# Side-chain changes in a nanobody against a HEPN domain protein

The target was the HEPN AbiU2-like domain-containing protein from Haemophilus haemolyticus.

Target sequence, possibly a single domain of the protein: MMIINIVPDIPLEKDSDDYKELNNIFSYIIDCATEIQVACKLIEKKDSIFNERESKMYLRRFAINGIILNVYRVNELLQRDGCFSKYFLRYKKDIDSILSKYKEGIENYRNSYLAHSKKKGKNGTGITTPQERYDMVYKAIKDEDDFLNDIINLNSLLLSLAKYFDFIKYPAADS

Starting nanobody, numbered sequentially rather than by an antibody scheme: DVQLQASGGGSVQAGGSLRLSCVASQNIDSFIDMGWYRQVPGSQRERVALILLRATGYAGSVEGRFTISRDNAKNSIYLQMNNLKPEDSAVYYCRASRGSSYWGQGTQVTVSS

A model of the two together, with the target as the first chain:
């Protein structure tokens, strides 16, 4: 992951309510970013833990599904929170510029594939076919190498933003 | 179609400096993601430096020694490489993205002890 030096757009006081809110948000986002990082490593390994072609394909699909789900969670959370836009607008713009490329595809994939109960397959069975699910993955991520590069950029931002908060902890509630 | 042309590679002794350039055939104002990558034969291409709209980032192995910059008037991005080490020897590629990805040709950097 790349190292990005995080500086807020306006001063953010570490004992403020805004800091507390952002700290809570990024405590969730660091989990998402960590899962994304693991998934990226699983895809990048040349030597799979599996020898069979089909097992390698399912490992990659598992990792891509993990990325898509966590990107969806991060986007949903950051779009809702005005505190993030207030203090970190420059980084929100970078995040949005990356996500704009994939947002529609990820939303459609999440709604259709991961929660397939909402849509019927082509055969009217109420279940998508294997080919339909395969096509949805590649429609969502487009080119895998470009997708992974863009996700690594996004995750470098997320991890660097989360690190801004990791060095500062709230006192315990009894303090 | 956007074409990227990387240049500025060469041979240098350890501790030396080089400046890589990457010139685009079109205006670069619209590119959201630009950067430099390097590759040693037999290894995967590794990310070195990154420019987004606002943020810049570096691999830990080059932070403090390398500086990425852009000059929109010249449709160019640069990599200033200082205090070069033998492990920095690689083919360096520039990349730019605005929906589709575009890659430059490689430029060789060789750092001798």
């Amino acid at each position: 992951m790349m190292i990005i030096n995080i500086v807020p757009d306006i001063p953010l006081e570490k004992d403020s309510d805004d800091y507390k809110e952002l700290n809570n948000i990024f405590s969730y986002i660091i989990d998402c970013a960590t899962e994304i990082q693991v998934a990226c490593k699983l895809i990048e390994k040349k030597d799979s833990i599996f020898n069979e072609r089909e097992s390698k394909m399912y490992l990659r699909r598992f990792a891509i599904n993990g990325i898509i789900l966590n990107v969806y969670r991060v986007n949903e959370l950051l779009q809702r929170d005005g505190c993030f836009s207030k203090y970190f607008l420059r980084y929100k713009k970078d995040i949005d510029s990356i996500l704009s490329k994939y947002k529609e595809g990820i939303e459609n994939y999440r709604n259709s594939y991961l929660a397939h109960s909402k849509k019927k397959g082509k055969n009217g069975t109420g279940i998508t076919t294997p080919q339909e699910r395969y096509d949805m993955v590649y429609k969502a991520i487009k080119d895998e190498d470009d997708f992974l590069n863009d996700i690594i950029n996004l995750n470098s931002l997320l991890l660097s933003l989360a690190k801004y908060f990791d060095f500062i902890k709230y006192p315990a509630a009894d303090s | 179609d956007v074409q990227l042309q990387a240049s500025g590679g060469g041979s240098v002794q350890a501790g030396g400096s080089l400046r890589l350039s990457c010139v685009a055939s079109q205006n670069i104002d619209s590119f959201i993601d630009m950067g430099w990558y390097r590759q040693v034969p037999g290894s995967q291409r590794e990310r070195v430096a990154l420019i987004l709209l606002r943020a810049t980032g570096y691999a830990g192995s080059v932070e403090g020694r390398f500086t990425i910059s852009r000059d929109n008037a010249k449709n160019s991005i640069y990599l200033q490489m200082n205090n070069l080490k033998p492990e920095d020897s690689a083919v360096y590629y520039c990349r730019a993205s605005r929906g589709s990805s575009y890659w430059g040709q490689g430029t060789q950097v060789t750092v001798s002890s």

All structures and binding outcomes here are computed predictions, with no experimental measurements behind them.

## Round 1: Ile28 to Val

The binder bearing Ile28 to Val was predicted to engage the target far less tightly than the starting design. Ile28, in CDR1, had made no lasting contact with the target, yet shortening it left the binder without a reliable docking position. The contacts did not explain this.

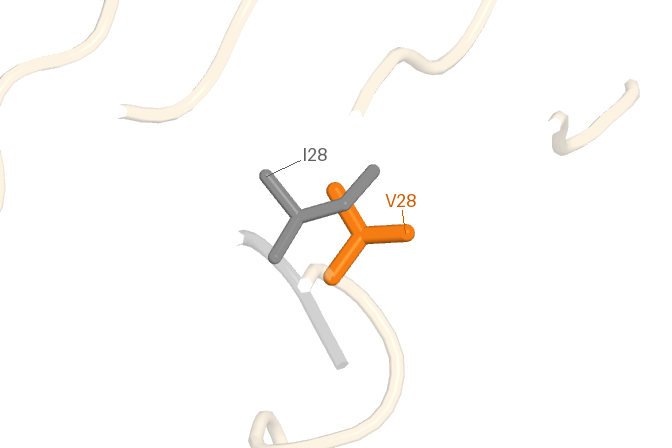
Ile28 to Val, with the old side chain gray and the new one orange; target residues, blue in these close-ups, are too distant to appear here. Each close-up shows one of several predicted models, with close polar atoms joined by dashes; the description keeps to bonds found in a majority of the models.

## Round 2: Leu52 to Ile

Checked in silico, Leu52 to Ile looked like a large downgrade. This CDR2 leucine had rested against the target's Asp94 and Ile98, and with isoleucine no dependable complex emerged. The two side chains are equally large but branch at different points, so shape probably mattered.

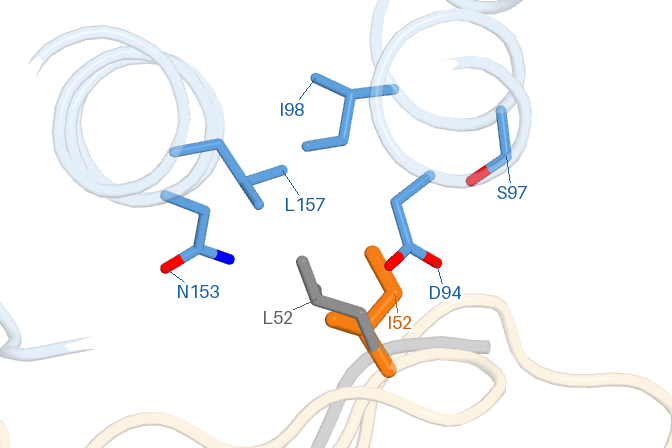
Leu52 to Ile, overlaid on the earlier pose, with target Asp94, Ser97, Ile98, Asn153 and Leu157.

## Round 3: Gly57 to Ser

Within CDR2, changing Gly57 to Ser sharply decreased predicted affinity. Glycine had only grazed the target's Met2, Ile3 and Ile4, and the variant could not be placed with confidence. A side chain here may have disturbed neighboring binder Tyr58, whose backbone hydrogen-bonded to that of target Ile3.

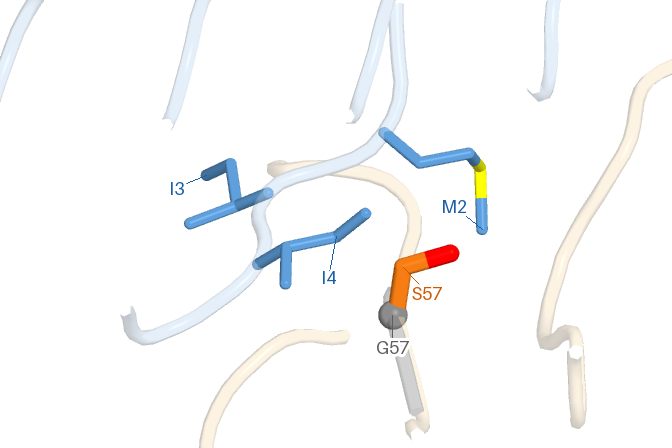
Gly57 to Ser, overlaid on the earlier pose, with target Met2, Ile3 and Ile4.

## Round 4: Leu50 to Tyr

For the Leu50 to Tyr variant, computed affinity declined steeply. Leu50, in CDR2, had nestled against the target's Met2 and Asn153, whereas tyrosine gave no trustworthy binding arrangement. Its rigid ring was probably too bulky for that space.

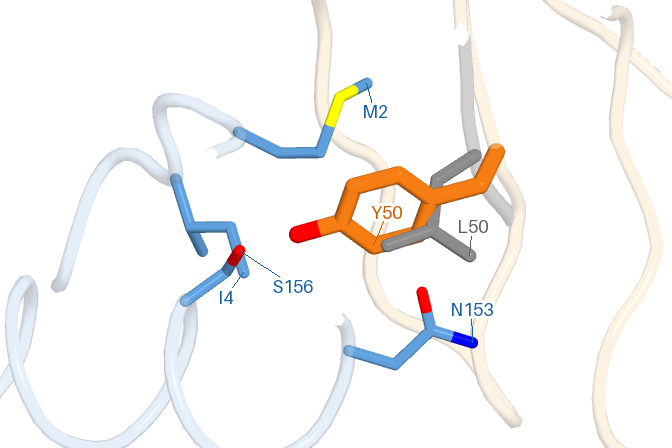
Leu50 to Tyr, overlaid on the earlier pose, with target Met2, Ile4, Asn153 and Ser156.

## Round 5: Leu53 to Ala

Changing Leu53 to Ala gave a binder predicted to be on par with the best design so far. The backbone of this CDR2 residue had hydrogen-bonded to target Asp94, which alanine only brushed. The leucine side chain apparently contributed little, but with no gain from the change, the starting design stayed.

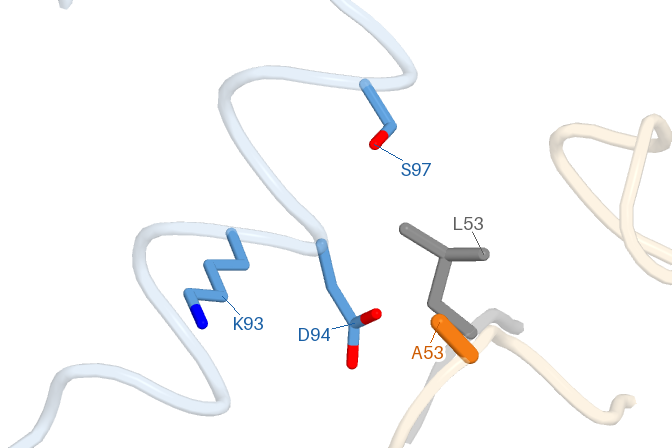
Leu53 to Ala, with target Lys93, Asp94 and Ser97.

## Round 6: Ser101 to His

The computed verdict on Ser101 to His was an impaired binder. This CDR3 serine had hydrogen-bonded to target Asp146, and histidine left the binder's placement uncertain. A small hydroxyl group may meet that carboxylate at a distance that a larger ring cannot match.

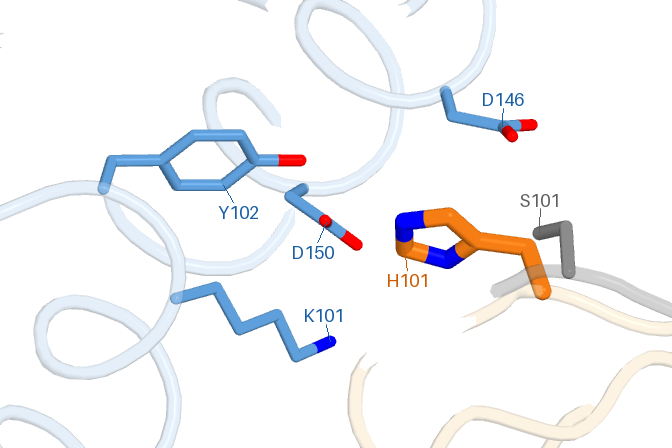
Ser101 to His, with target Lys101, Tyr102, Asp146 and Asp150.

## Round 7: Leu53 to Arg

The binder bearing Leu53 to Arg was predicted to engage the target more tightly than the best design so far. Arginine kept the backbone hydrogen bond to target Asp94 without adding a steady contact, so the cause was unclear. A long, charged side chain may suit the polar surroundings better than leucine or alanine. The change was carried forward.

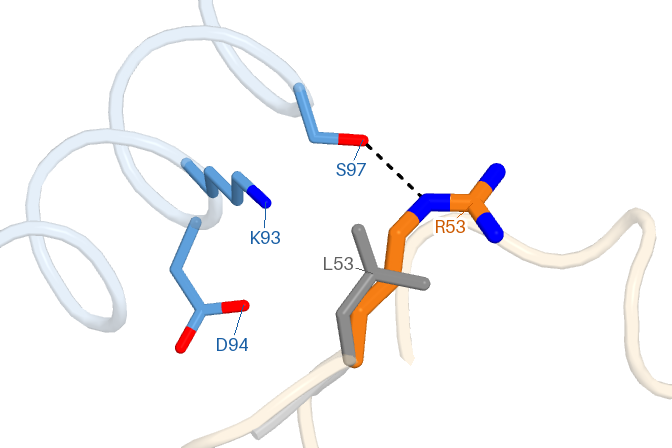
Leu53 to Arg, with target Lys93, Asp94 and Ser97.

## Round 8: Arg54 to Ser

In silico, Arg54 to Ser looked like an upgrade. This CDR2 arginine had lain against the target's Arg90, Lys93 and Asp94, close to the like charge of Lys93. Serine still touched Arg90 and kept the backbone hydrogen bond to Asp94, while probably relieving the repulsion.

Elsewhere, binder Arg47 traded its hydrogen bond with target Asn149 for bonds with Asn153 and Ser156, and binder Ser97 gained one with target Asp150. Binder Tyr37 and Leu52 lost touch with target Asn149 and Leu157, respectively. Ser54 joined Arg53 in the best design so far.

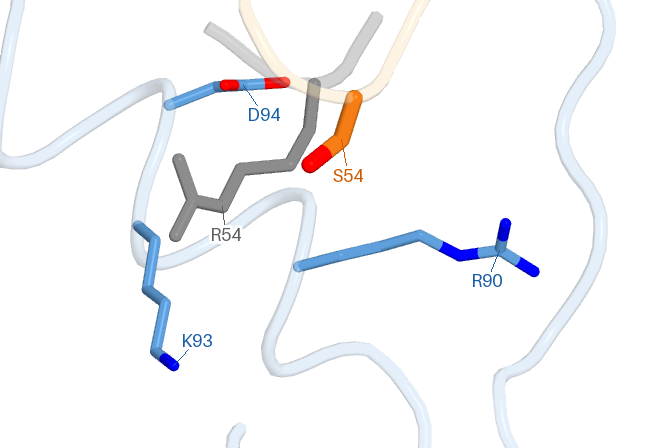
Arg54 to Ser, with target Arg90, Lys93 and Asp94.

## Round 9: Leu52 to His

Changing Leu52 to His greatly decreased the binder's modelled affinity. Leucine had still been leaning on target Asp94, and histidine yielded no convincing complex. Together with the isoleucine result, this suggested that the site needed leucine's particular nonpolar shape.

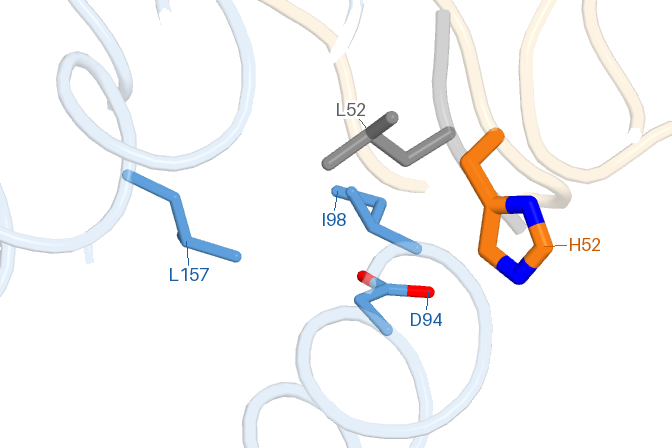
Leu52 to His, overlaid on the earlier pose, with target Asp94, Ile98 and Leu157.

## Round 10: Asp33 to Glu

For the Asp33 to Glu variant, predicted affinity declined. Asp33, in CDR1, had hydrogen-bonded to target Asn153 while sitting near the like-charged Asp150. Glutamate kept the bond and escaped that close approach. However, binder Arg47 lost its bonds to target Asn153 and Ser156, and binder Ser97 lost its bond to Asp150. The longer side chain may have unsettled this polar network, outweighing any relief from repulsion.

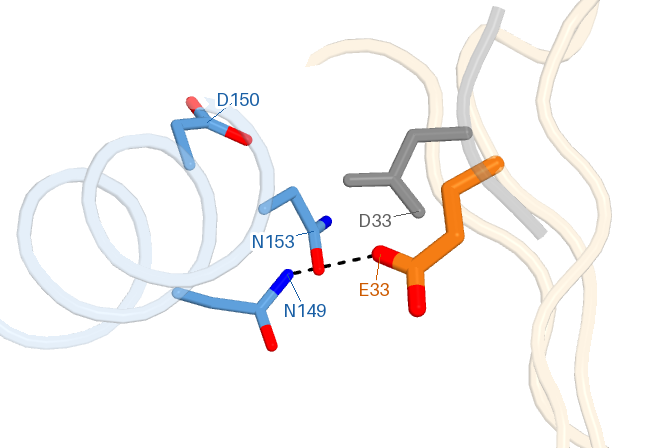
Asp33 to Glu, with target Asn149, Asp150 and Asn153.

## Round 11: Arg95 to Gly

Changing Arg95 to Gly gave a binder expected to hold more loosely than the best design so far. This CDR3 arginine had lain along target Asn149 and formed a salt bridge with Asp150, while glycine made no lasting contact. Other contacts shifted, including a new hydrogen bond from binder Asp33 to Asn149, but apparently none replaced the charge pairing.

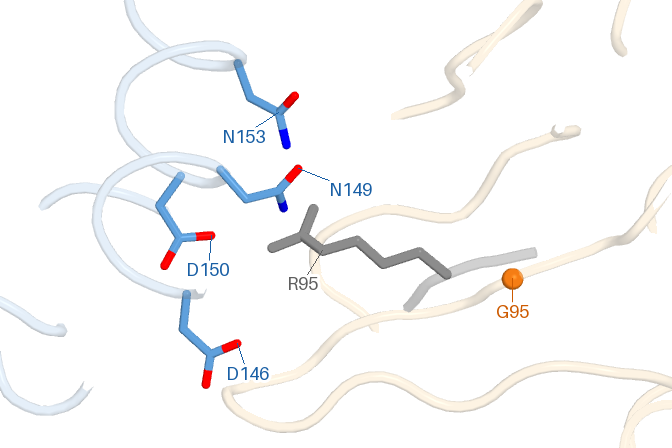
Arg95 to Gly, with target Asp146, Asn149, Asp150 and Asn153.

## Round 12: Arg98 to Ser

The computed verdict on Arg98 to Ser was an improved binder. This CDR3 arginine had no stable partner on the target, and serine only skimmed target Lys101. The benefit was probably indirect: binder Ile32 now packed against Lys101, and the backbone of binder Gly99 switched its hydrogen bond from Lys101 to target Tyr102. A smaller residue may have let the loop settle differently. Ser98 was carried forward.

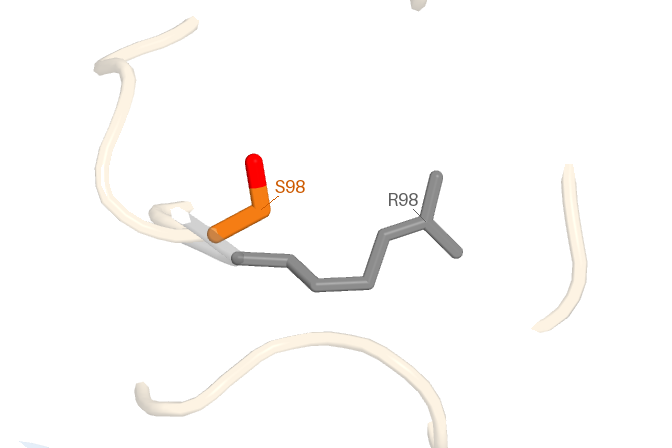
Arg98 to Ser, with no target residue near enough to be drawn.

## Round 13: Gly99 to Ser

The binder bearing Gly99 to Ser was predicted to engage the target about as tightly as the best design so far. In CDR3, the backbone bond to target Tyr102 gave way to a glancing contact with Lys101. Binder Asp33 and Arg47 lost hydrogen bonds to target Asn153, while binder Tyr37 and Arg47 gained them to Asn149. These shifts seemed to cancel out, and glycine stayed.

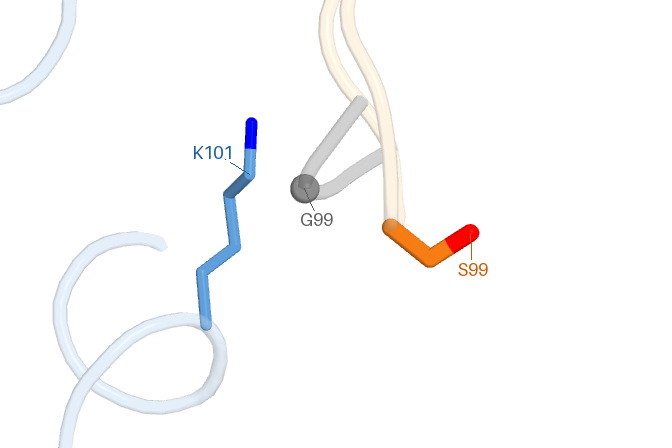
Gly99 to Ser, with the earlier binder overlaid on the new pose beside target Lys101.

## Round 14: Ala59 to Ile

Checked in silico, Ala59 to Ile looked like a major downgrade. Both residues at this CDR2 position made only faint contact with the target's Met1 and Met2. Elsewhere, binder Arg47 swapped its bonds to target Ser156 and the Ile152 backbone for one to Asn149, and binder Arg53 lost a hydrogen bond it had by then formed with target Ser97. The added bulk may have shifted the binder, though the contacts did not fully explain so large a drop.

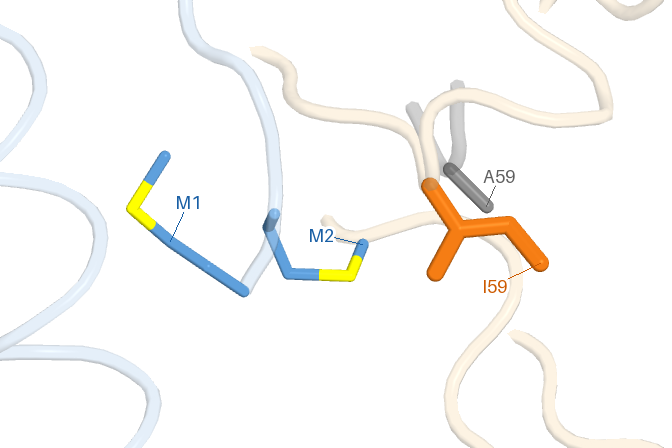
Ala59 to Ile, with target Met1 and Met2.

## Round 15: Ser97 to Ile

Within the binder's CDR3, changing Ser97 to Ile decreased predicted affinity. Serine had hydrogen-bonded to target Asp150, whereas isoleucine, lacking a hydroxyl group, merely brushed Asn149. Binder Ile32 also came away from target Ile98 and Lys101. Despite new contacts elsewhere, a greasy side chain seemed ill suited to this acidic patch.

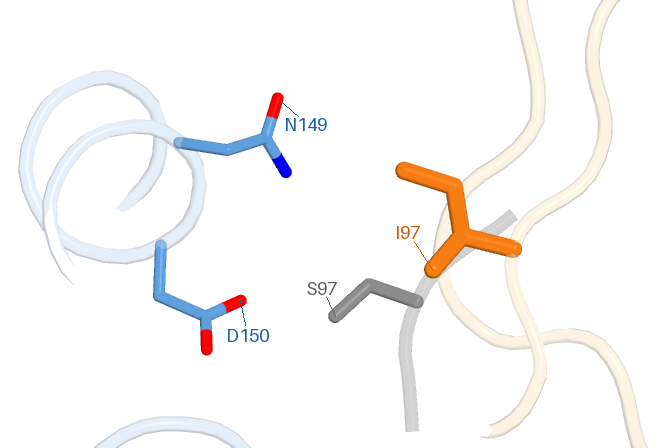
Binder Ser97 to Ile, with target Asn149 and Asp150.

## Round 16: Ser98 to Ile

For the Ser98 to Ile variant, modelled affinity declined. The light touch on target Lys101 disappeared, binder Ile32 stopped packing against that lysine, and the backbone bond of binder Gly99 returned from Tyr102 to Lys101. Isoleucine thus resembled the original arginine, suggesting that this position favored a small residue. Serine stayed.

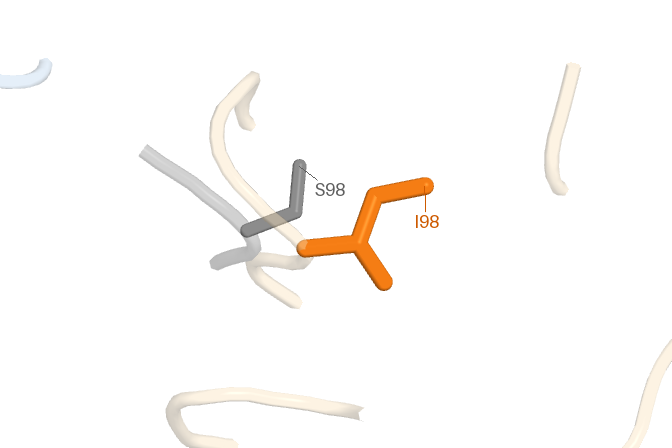
Binder Ser98 to Ile, with no target residue near enough to be drawn.

## The final design

The best design overall came from round 12 and carried Leu53 to Arg, Arg54 to Ser and Arg98 to Ser. It was predicted to bind far better than the starting nanobody, with a confidently modelled interface.

Final sequence: DVQLQASGGGSVQAGGSLRLSCVASQNIDSFIDMGWYRQVPGSQRERVALILRSATGYAGSVEGRFTISRDNAKNSIYLQMNNLKPEDSAVYYCRASSGSSYWGQGTQVTVSS

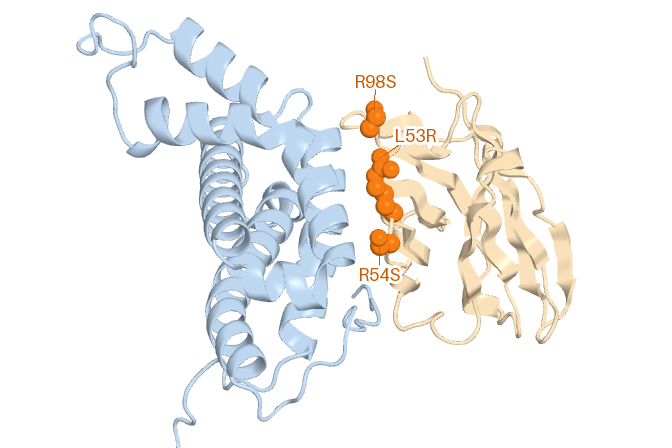
The final complex, with the target pale blue, the binder pale orange and the side chains that differ from the start as orange spheres.

## What this target wants from a binder

Along the target's helix from Arg90 to Tyr102, the predictions favored binder residues 53 to 55 offering their backbone to Asp94. They preferred leucine at 52, arginine at 53 and a small, uncharged serine at 54, with binder Ile32 packing against target Ile98 and Lys101.

From target Asp146 to Ser156, they favored polar partners of the right length: binder Arg95 and Ser97 for Asp150, Ser101 for Asp146, and Asp33 and framework Arg47 for Asn153. At the target's N-terminus, they favored binder Leu50 against Met2, backbone pairing through Tyr58 and Gly60, and small residues at 57 and 59.

The predictions argued against positive charge at binder position 54, beside target Lys93, and against added bulk at 33, 50, 57, 59, 97, 98 or 101. They also warned against assuming that conservative changes are safe, since even those at binder Ile28 and Leu52 were very costly.